# Fitting a minibinder to a winged helix-turn-helix regulator

How do you grip a protein surface where greasy side chains sit right beside charged ones? A binder has to cover the nonpolar parts without stranding the polar groups that it cuts off from water. That was the problem posed by this site on a winged helix-turn-helix transcriptional regulator from Pseudonocardiales.

Target sequence: MELQLDGHRLLVRGTPVHLPHKEFVILRQLMENAGRVVTRRELLDNAWGPDRTDARNYLEVHIRRLRTKIESNVDQPTRIRTVRGVGYVFDLPQDD

Starting minibinder, 84 residues: SLSPEARAVMRNLILLLDVAAKAYRRSDPRRSRALGRLARELRASPSAETFFRVSEQALRIFEEAGDKVGVYLVRETVRDYRAA

Predicted complex (target, then binder):
Amino acid sequence: MELQLDGHRLLVRGTPVHLPHKEFVILRQLMENAGRVVTRRELLDNAWGPDRTDARNYLEVHIRRLRTKIESNVDQPTRIRTVRGVGYVFDLPQDD
Amino acid sequence: SLSPEARAVMRNLILLLDVAAKAYRRSDPRRSRALGRLARELRASPSAETFFRVSEQALRIFEEAGDKVGVYLVRETVRDYRAA
């Protein structure tokens, strides 16, 4: 298994990786909805609450930081995919 | 030379600075230009010395602005660099 999320702990190919709380919350929501687009608003609302407008400018930064920890190549992501103008989707590996 | 992990963390700081610079472009053009200058400096000279100096300057800028998310992200990025 490549990625496991348990509590606030991320395992990448069995190796523990530090995951700050907001990154954990975002990744958990994406993984819980794997294969379905999670909108920018949904991610912001879940991580910071519906009234936090100052956080929306930085969502891209949190996504980049997650990609750095879980993608083989941050510039060509295959796990956390951007759906332009809508949000992000966590793609399941095709390991069958 | 810098590890791939350290280089990735430096690029993450550059993105933070570029995103913040865009966010301030209309409301605070001086802050926007300062953040953009820091991003360009780190991009041009990616070293531990430059990273920590740029990080400290970015922290002061975000603190002065009351930008709590910016402060948080710089601190987490410094933590990541030290762990890399």
């Amino acid at each position: 298994m490549e990625l496991q999320l348990d509590g606030h702990r991320l395992l990448v190919r069995g190796t523990p990786v530090h995951l700050p709380h907001k990154e954990f919350v975002i990744l958990r929501q994406l993984m819980e909805n794997a294969g379905r687009v999670v909108t920018r608003r949904e991610l912001l609302d879940n991580a910071w609450g519906p009234d936090r407008t100052d956080a929306r400018n930085y969502l891209e930064v949190h996504i980049r930081r997650l990609r750095t920890k879980i993608e083989s190549n941050v510039d060509q992501p295959t796990r956390i995919r951007t759906v332009r103008g809508v949000g992000y989707v966590f793609d399941l590996p095709q390991d069958d | 030379s810098l590890s791939p992990e350290a280089r990735a963390v430096m690029r993450n700081l550059i993105l933070l600075l570029d995103v913040a610079a865009k966010a301030y472009r209309r409301s605070d053009p001086r802050r926007s230009r300062a953040l953009g200058r820091l991003a360009r400096e780190l991009r041009a000279s990616p070293s531990a010395e430059t990273f920590f100096r740029v990080s400290e300057q970015a922290l002061r800028i975000f603190e002065e602005a009351g930008d709590k998310v910016g402060v948080y992200l710089v601190r987490e990025t410094v933590r990541d660099y030290r762990a890399a």

Every structure and outcome here is a model's prediction, untested at the bench.

The starting binder laid helices 1 and 4 against the target's Tyr58 and Val61, with polar contacts to Arg64, Arg65, Thr68 and His18 nearby. Each round made substitutions in the reference, meaning the leading design at that point. All substitutions are in the binder.

## The surface around target Tyr58

When p.Arg11Asp, p.Asp67Tyr and p.Val69Leu went into the binder in round 1, predicted affinity fell sharply. The model could no longer place the binder reliably. Binder Arg11 had sat near the like-charged target Arg64, while Asp67 had hydrogen-bonded to target Tyr58 and Val69 had rested against it. Any benefit from reversing the charge may have been swamped by disruption around that ring.

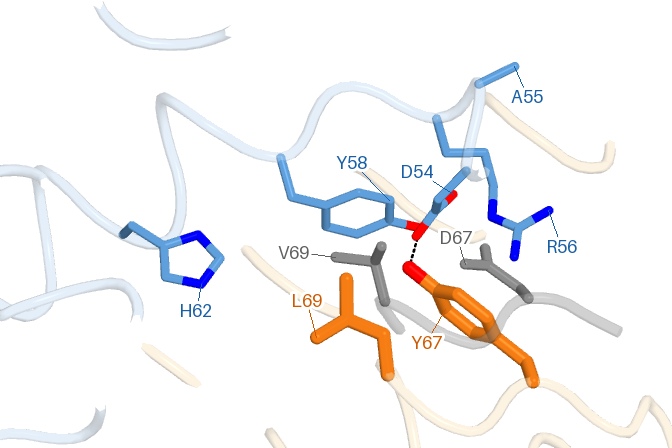
Binder p.Val69Leu and p.Asp67Tyr near target Ala55 and Tyr58, with old side chains in gray, new ones in orange and target residues in blue. Each close-up shows one of several predicted models, with close polar atoms joined by dashes; a bond that most other predictions lack is treated as absent in the text.

The call for p.Ala20Lys with p.Val69Trp in round 2 was that predicted binding went far down. No dependable arrangement emerged. Both original side chains had touched target Tyr58, so a long cation and a bulky ring may have crowded it.

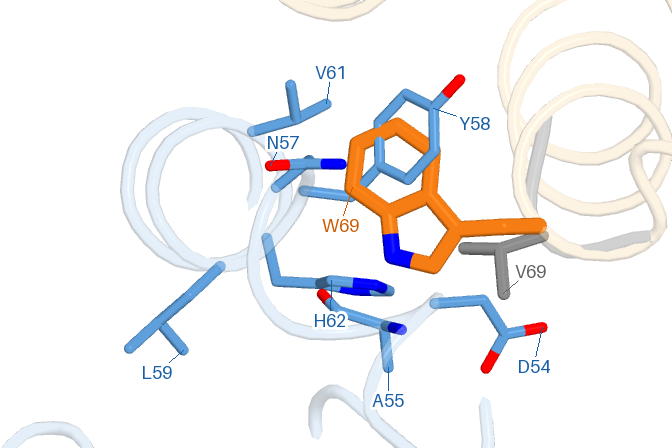
Binder p.Val69Trp, overlaid on the earlier pose, near target Ala55 and Tyr58.

Round 3's variant, with p.Val19Leu, p.Tyr24Leu and p.Glu76Asp, was predicted to be much less able to bind. Binder Val19 had covered target Tyr58 and Val61, Tyr24 had grazed Tyr58, and Glu76 had hydrogen-bonded to target His18. With the new placement uncertain, contacts could not identify a cause.

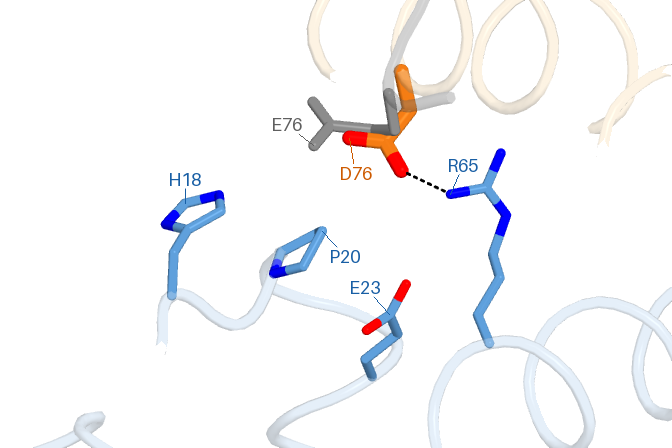
Binder p.Glu76Asp with target His18, Pro20 and Arg65.

The thing to know about p.Leu16Asp and p.Glu76Asp, in round 4, was that they greatly weakened the modelled interaction. The binder shifted to a different pose, with both aspartates forming salt bridges to target Arg65. These apparently could not replace what was lost, including Leu16's nonpolar contact with target Tyr58 and Val61.

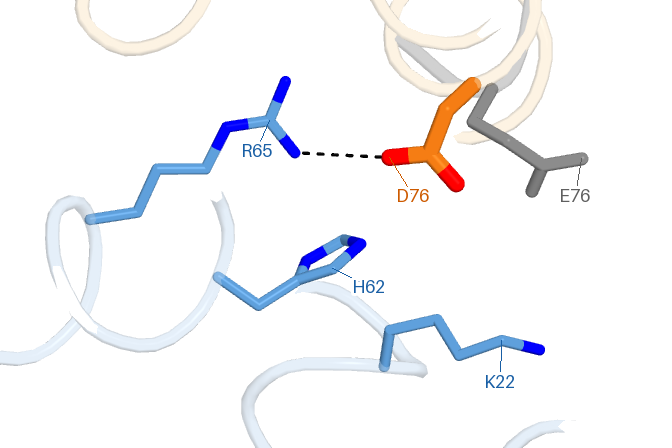
Binder p.Glu76Asp near target His62 and Arg65, with the old binder overlaid on the new pose.

With the reference as the baseline, round 5's p.Val69Asp and p.Asp80Ala lowered predicted affinity. Binder Asp69 stayed against target Tyr58 and hydrogen-bonded to Trp48, but gave up valine's contact with Ala55. Ala80 lost the salt bridge to target Arg65. Burying a charge or removing that bridge could each have been costly.

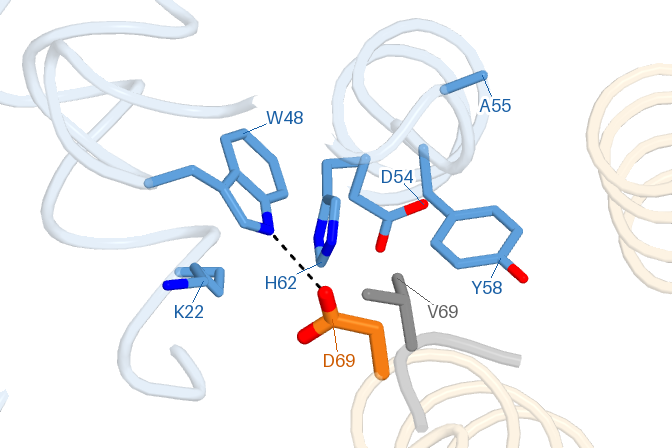
Binder p.Val69Asp among target Trp48, Ala55 and Tyr58.

Put simply, p.Gly70Ala in round 6 made the modelled binder stick more tightly. Glycine had only brushed target Tyr58, whereas alanine's methyl group settled against it. It probably filled a small gap, and alanine also tends to steady a helix. This variant became the reference.

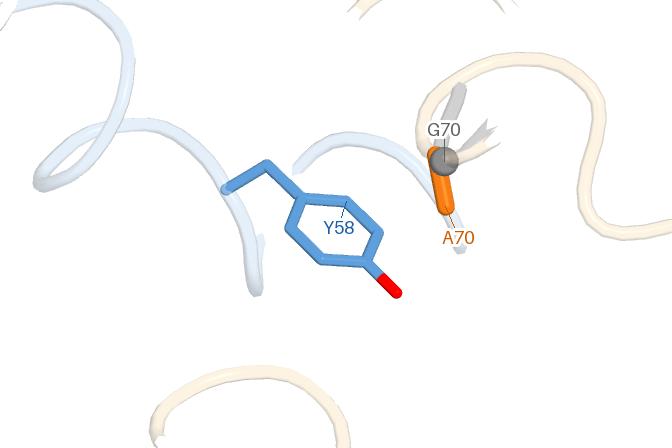
Binder p.Gly70Ala beside target Tyr58.

## The polar rim, from target His18 to Thr68

When round 7 put p.Arg11Ile, p.Ala23Leu and p.Glu76Asp into the reference, predicted affinity fell. Binder Ile11 scarcely reached target Arg64, and Leu23 added Tyr58 to its contact with target Asn57. The shorter Asp76 traded target His18 and Pro20 for a salt bridge to Arg65, but also sat near the acidic Glu23, a possible source of repulsion.

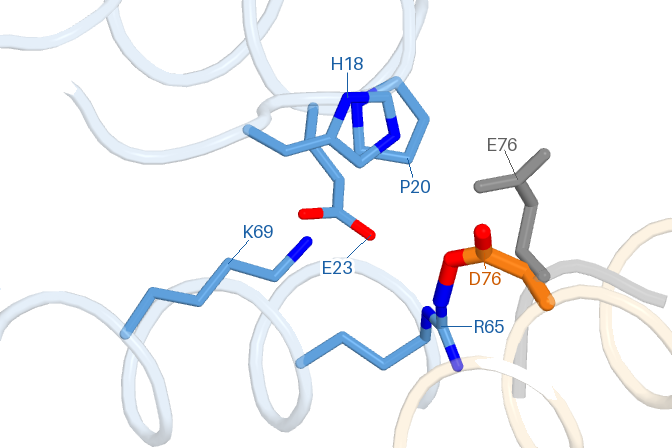
Binder p.Glu76Asp with target His18, Glu23 and Arg65.

For p.Val9Leu, p.Asn12Ala and p.Val19Leu in round 8, the call was that predicted binding stayed about flat. Binder Ala12 still touched target Arg64 but lost asparagine's hydrogen bonds to Arg64 and Thr68. Leu19 kept target Tyr58 but lost Val61, and Leu9 made only glancing contact. Gains elsewhere, including a salt bridge from binder Asp80 to target Lys69, may have compensated. The reference stood.

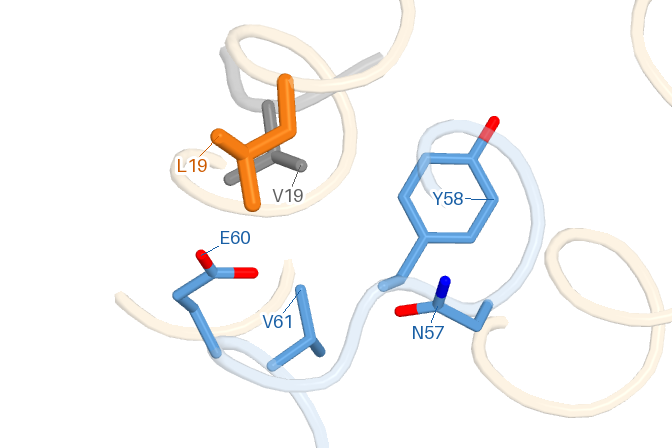
Binder p.Val19Leu near target Tyr58 and Val61.

The p.Ala8Asn and p.Glu76Tyr variant of round 9 was expected to bind far less well. Binder Asn8 made firmer contact with target Thr68, and Tyr76 still lay against Pro20. However, positions 76 and 79 both lost their hydrogen bonds to target His18. That may have contributed, though it need not explain so large a drop.

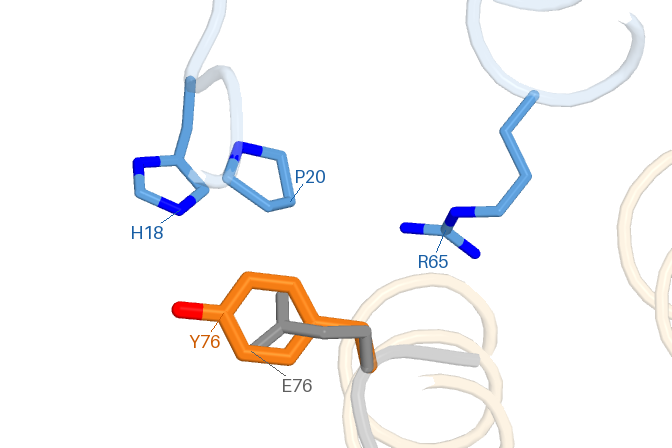
Binder p.Glu76Tyr beside target His18 and Pro20.

In round 10, p.Ala20Gln, p.Asp67Ser and p.Asp80Glu severely weakened the predicted interaction, leaving no trustworthy pose. Glutamate preserved the charge that had paired with target Arg65. The other substitutions, which enlarged one neighbor of target Tyr58 and shortened its hydrogen-bond partner, seemed likelier causes.

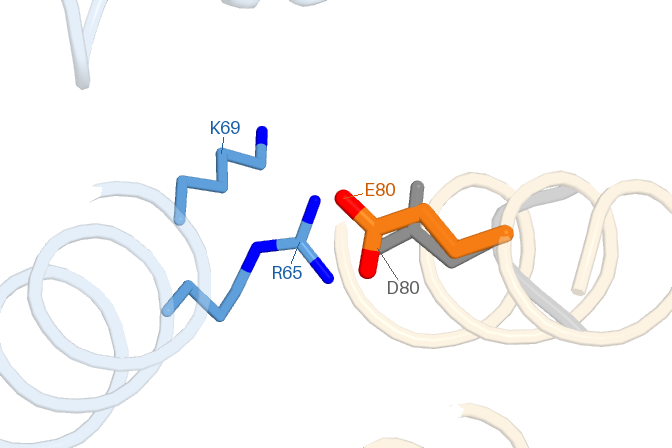
Binder p.Asp80Glu, overlaid on the earlier pose, near target Arg65 and Lys69.

Against the reference, round 11's p.Asn12Gln and p.Asp80Ser lowered computed affinity steeply. The longer Gln12 leaned on target Arg65 instead of hydrogen-bonding to Arg64 and Thr68. Ser80 lost the Arg65 salt bridge, and binder Glu76 let go of target His18, so the rim was loosened in several places at once.

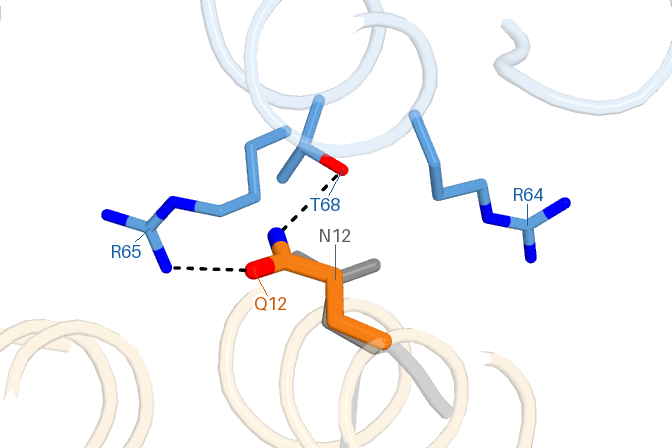
Binder p.Asn12Gln with target Arg64, Arg65 and Thr68.

## Target Val61 and Arg64

Put simply, p.Leu15Phe with p.Ser55Ala in round 12 tightened the binder's predicted grip. Phe15 met the same target residues as leucine had: Glu60, Val61 and Arg64. Its broad ring may have covered the valine and the hydrocarbon stems of the charged residues more fully. Binder position 55, in helix 3, made no lasting target contact, but could have helped through the fold. Both substitutions joined the reference.

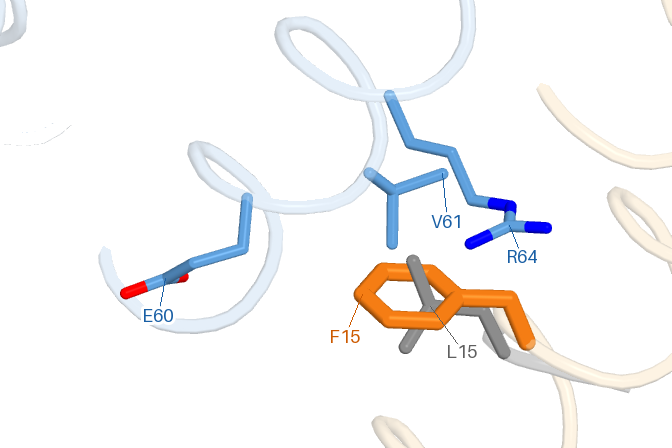
Binder p.Leu15Phe against target Glu60, Val61 and Arg64.

When p.Leu73Lys went in alone in round 13, predicted affinity plunged. The model found no convincing placement. Binder Leu73 had nestled among target Tyr58, Val61 and His62, where lysine would probably have buried a positive charge uncomfortably near Arg65.

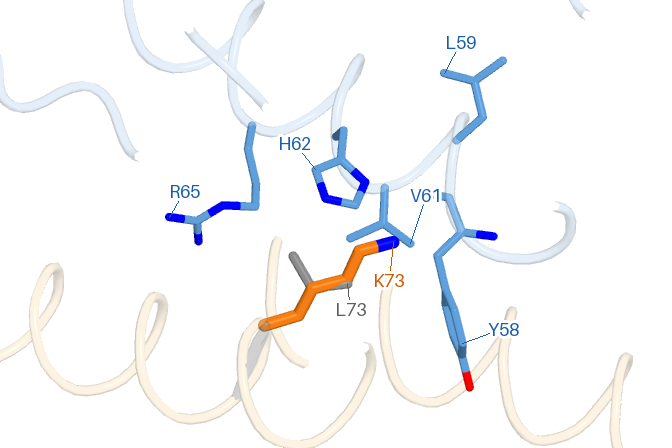
Binder p.Leu73Lys, overlaid on the earlier pose, among target Tyr58, Val61 and His62.

The call for p.Asn12Ala by itself, in round 14, was that predicted binding went down. Alanine only skimmed target Arg64 and could not reproduce the hydrogen bonds to it and Thr68. This suggested that the accompanying substitutions in round 8 had masked a cost, although the reference had also changed since then.

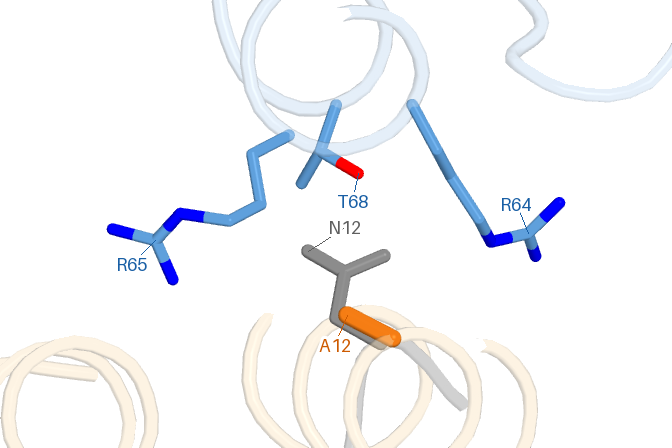
Binder p.Asn12Ala near target Arg64 and Thr68.

## The flanks of the site

Round 15's variant, with p.Ala23Glu, p.Ala70Asn and p.Glu76Leu, was predicted to be far less able to bind. Its position on the target was unresolved. Larger polar groups replaced the methyls against target Asn57 and Tyr58, while leucine could not hydrogen-bond to His18. Any of these might have mattered.

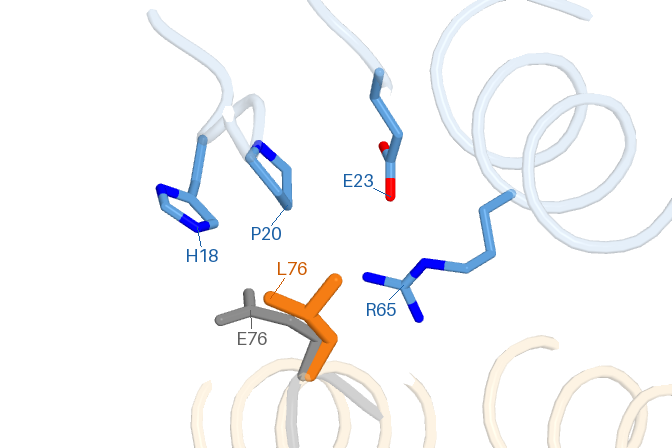
Binder p.Glu76Leu, overlaid on the earlier pose, near target His18 and Pro20.

The thing to know about round 16's p.Asn12Asp was that it weakened the modelled interaction. Aspartate formed a salt bridge with target Arg64 and kept a hydrogen bond to Thr68, so the contacts did not explain the loss. Stripping water from a charged group may have cost more than the bridge repaid.

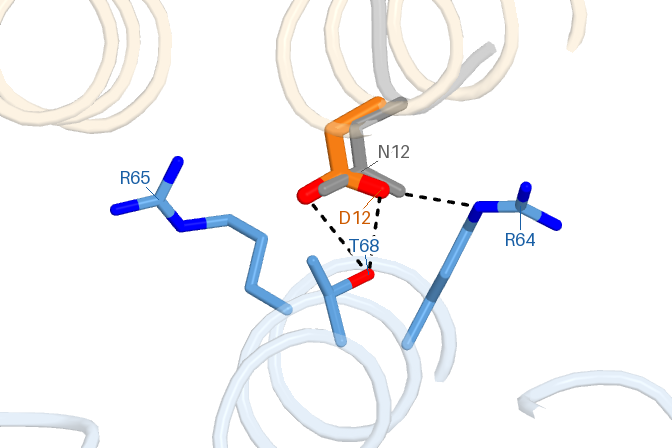
Binder p.Asn12Asp with target Arg64 and Thr68.

With the reference as the baseline, p.Val69Ile, p.Tyr72Ser and p.Asp80Glu in round 17 raised predicted affinity. Binder Ile69 kept target Ala55 and Tyr58 and extended to Trp48 and Asp54. The longer Glu80 bridged both target Arg65 and Lys69, despite approaching Glu23. Ser72 gave up only the tyrosine's faint contacts. The hydrogen bonds to target His18 disappeared, suggesting that they were dispensable here. All three substitutions were kept, with their individual shares unknown.

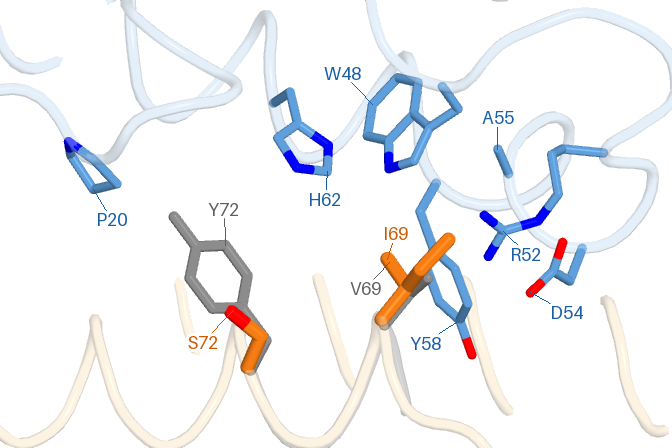
Binder p.Val69Ile and p.Tyr72Ser near target Pro20, Trp48, Ala55 and Tyr58.

## What this target wants

Round 17 gave the best design overall, carrying p.Leu15Phe, p.Ser55Ala, p.Val69Ile, p.Gly70Ala, p.Tyr72Ser and p.Asp80Glu. It was predicted to bind far better than the start, with a confidently modelled interface.

Final sequence: SLSPEARAVMRNLIFLLDVAAKAYRRSDPRRSRALGRLARELRASPSAETFFRVAEQALRIFEEAGDKIAVSLVRETVREYRAA

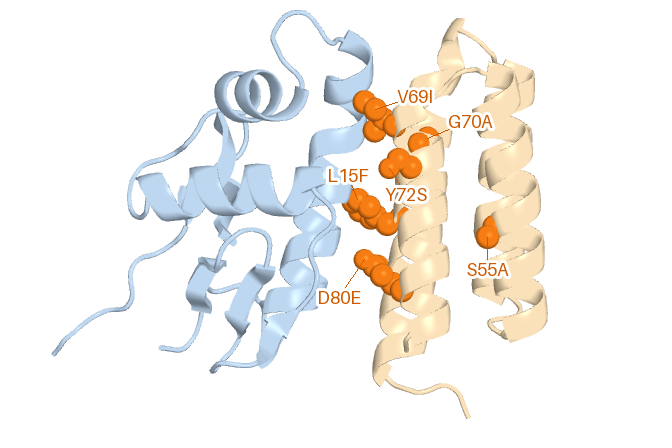
The final complex, with the target in pale blue, the binder in pale orange and side chains that differ from the start as orange spheres.

The predictions favored a close-fitting nonpolar core over target Tyr58 and Val61, built from binder Phe15, Leu16, Val19, Ile69 and Leu73. They favored small alanines at binder positions 20 and 70, with Asp67 hydrogen-bonding to target Tyr58.

At the rim, they favored a neutral asparagine at binder position 12 for target Arg64 and Thr68, and an acid at position 80 for target Arg65 and Lys69. Binder Glu76 was best left beside target Pro20, though it was never changed alone.

The predictions argued against charges in the core, most clearly at binder position 73, and against bulky additions around target Tyr58, although those came only in combinations. A new salt bridge was no guarantee of better predicted binding.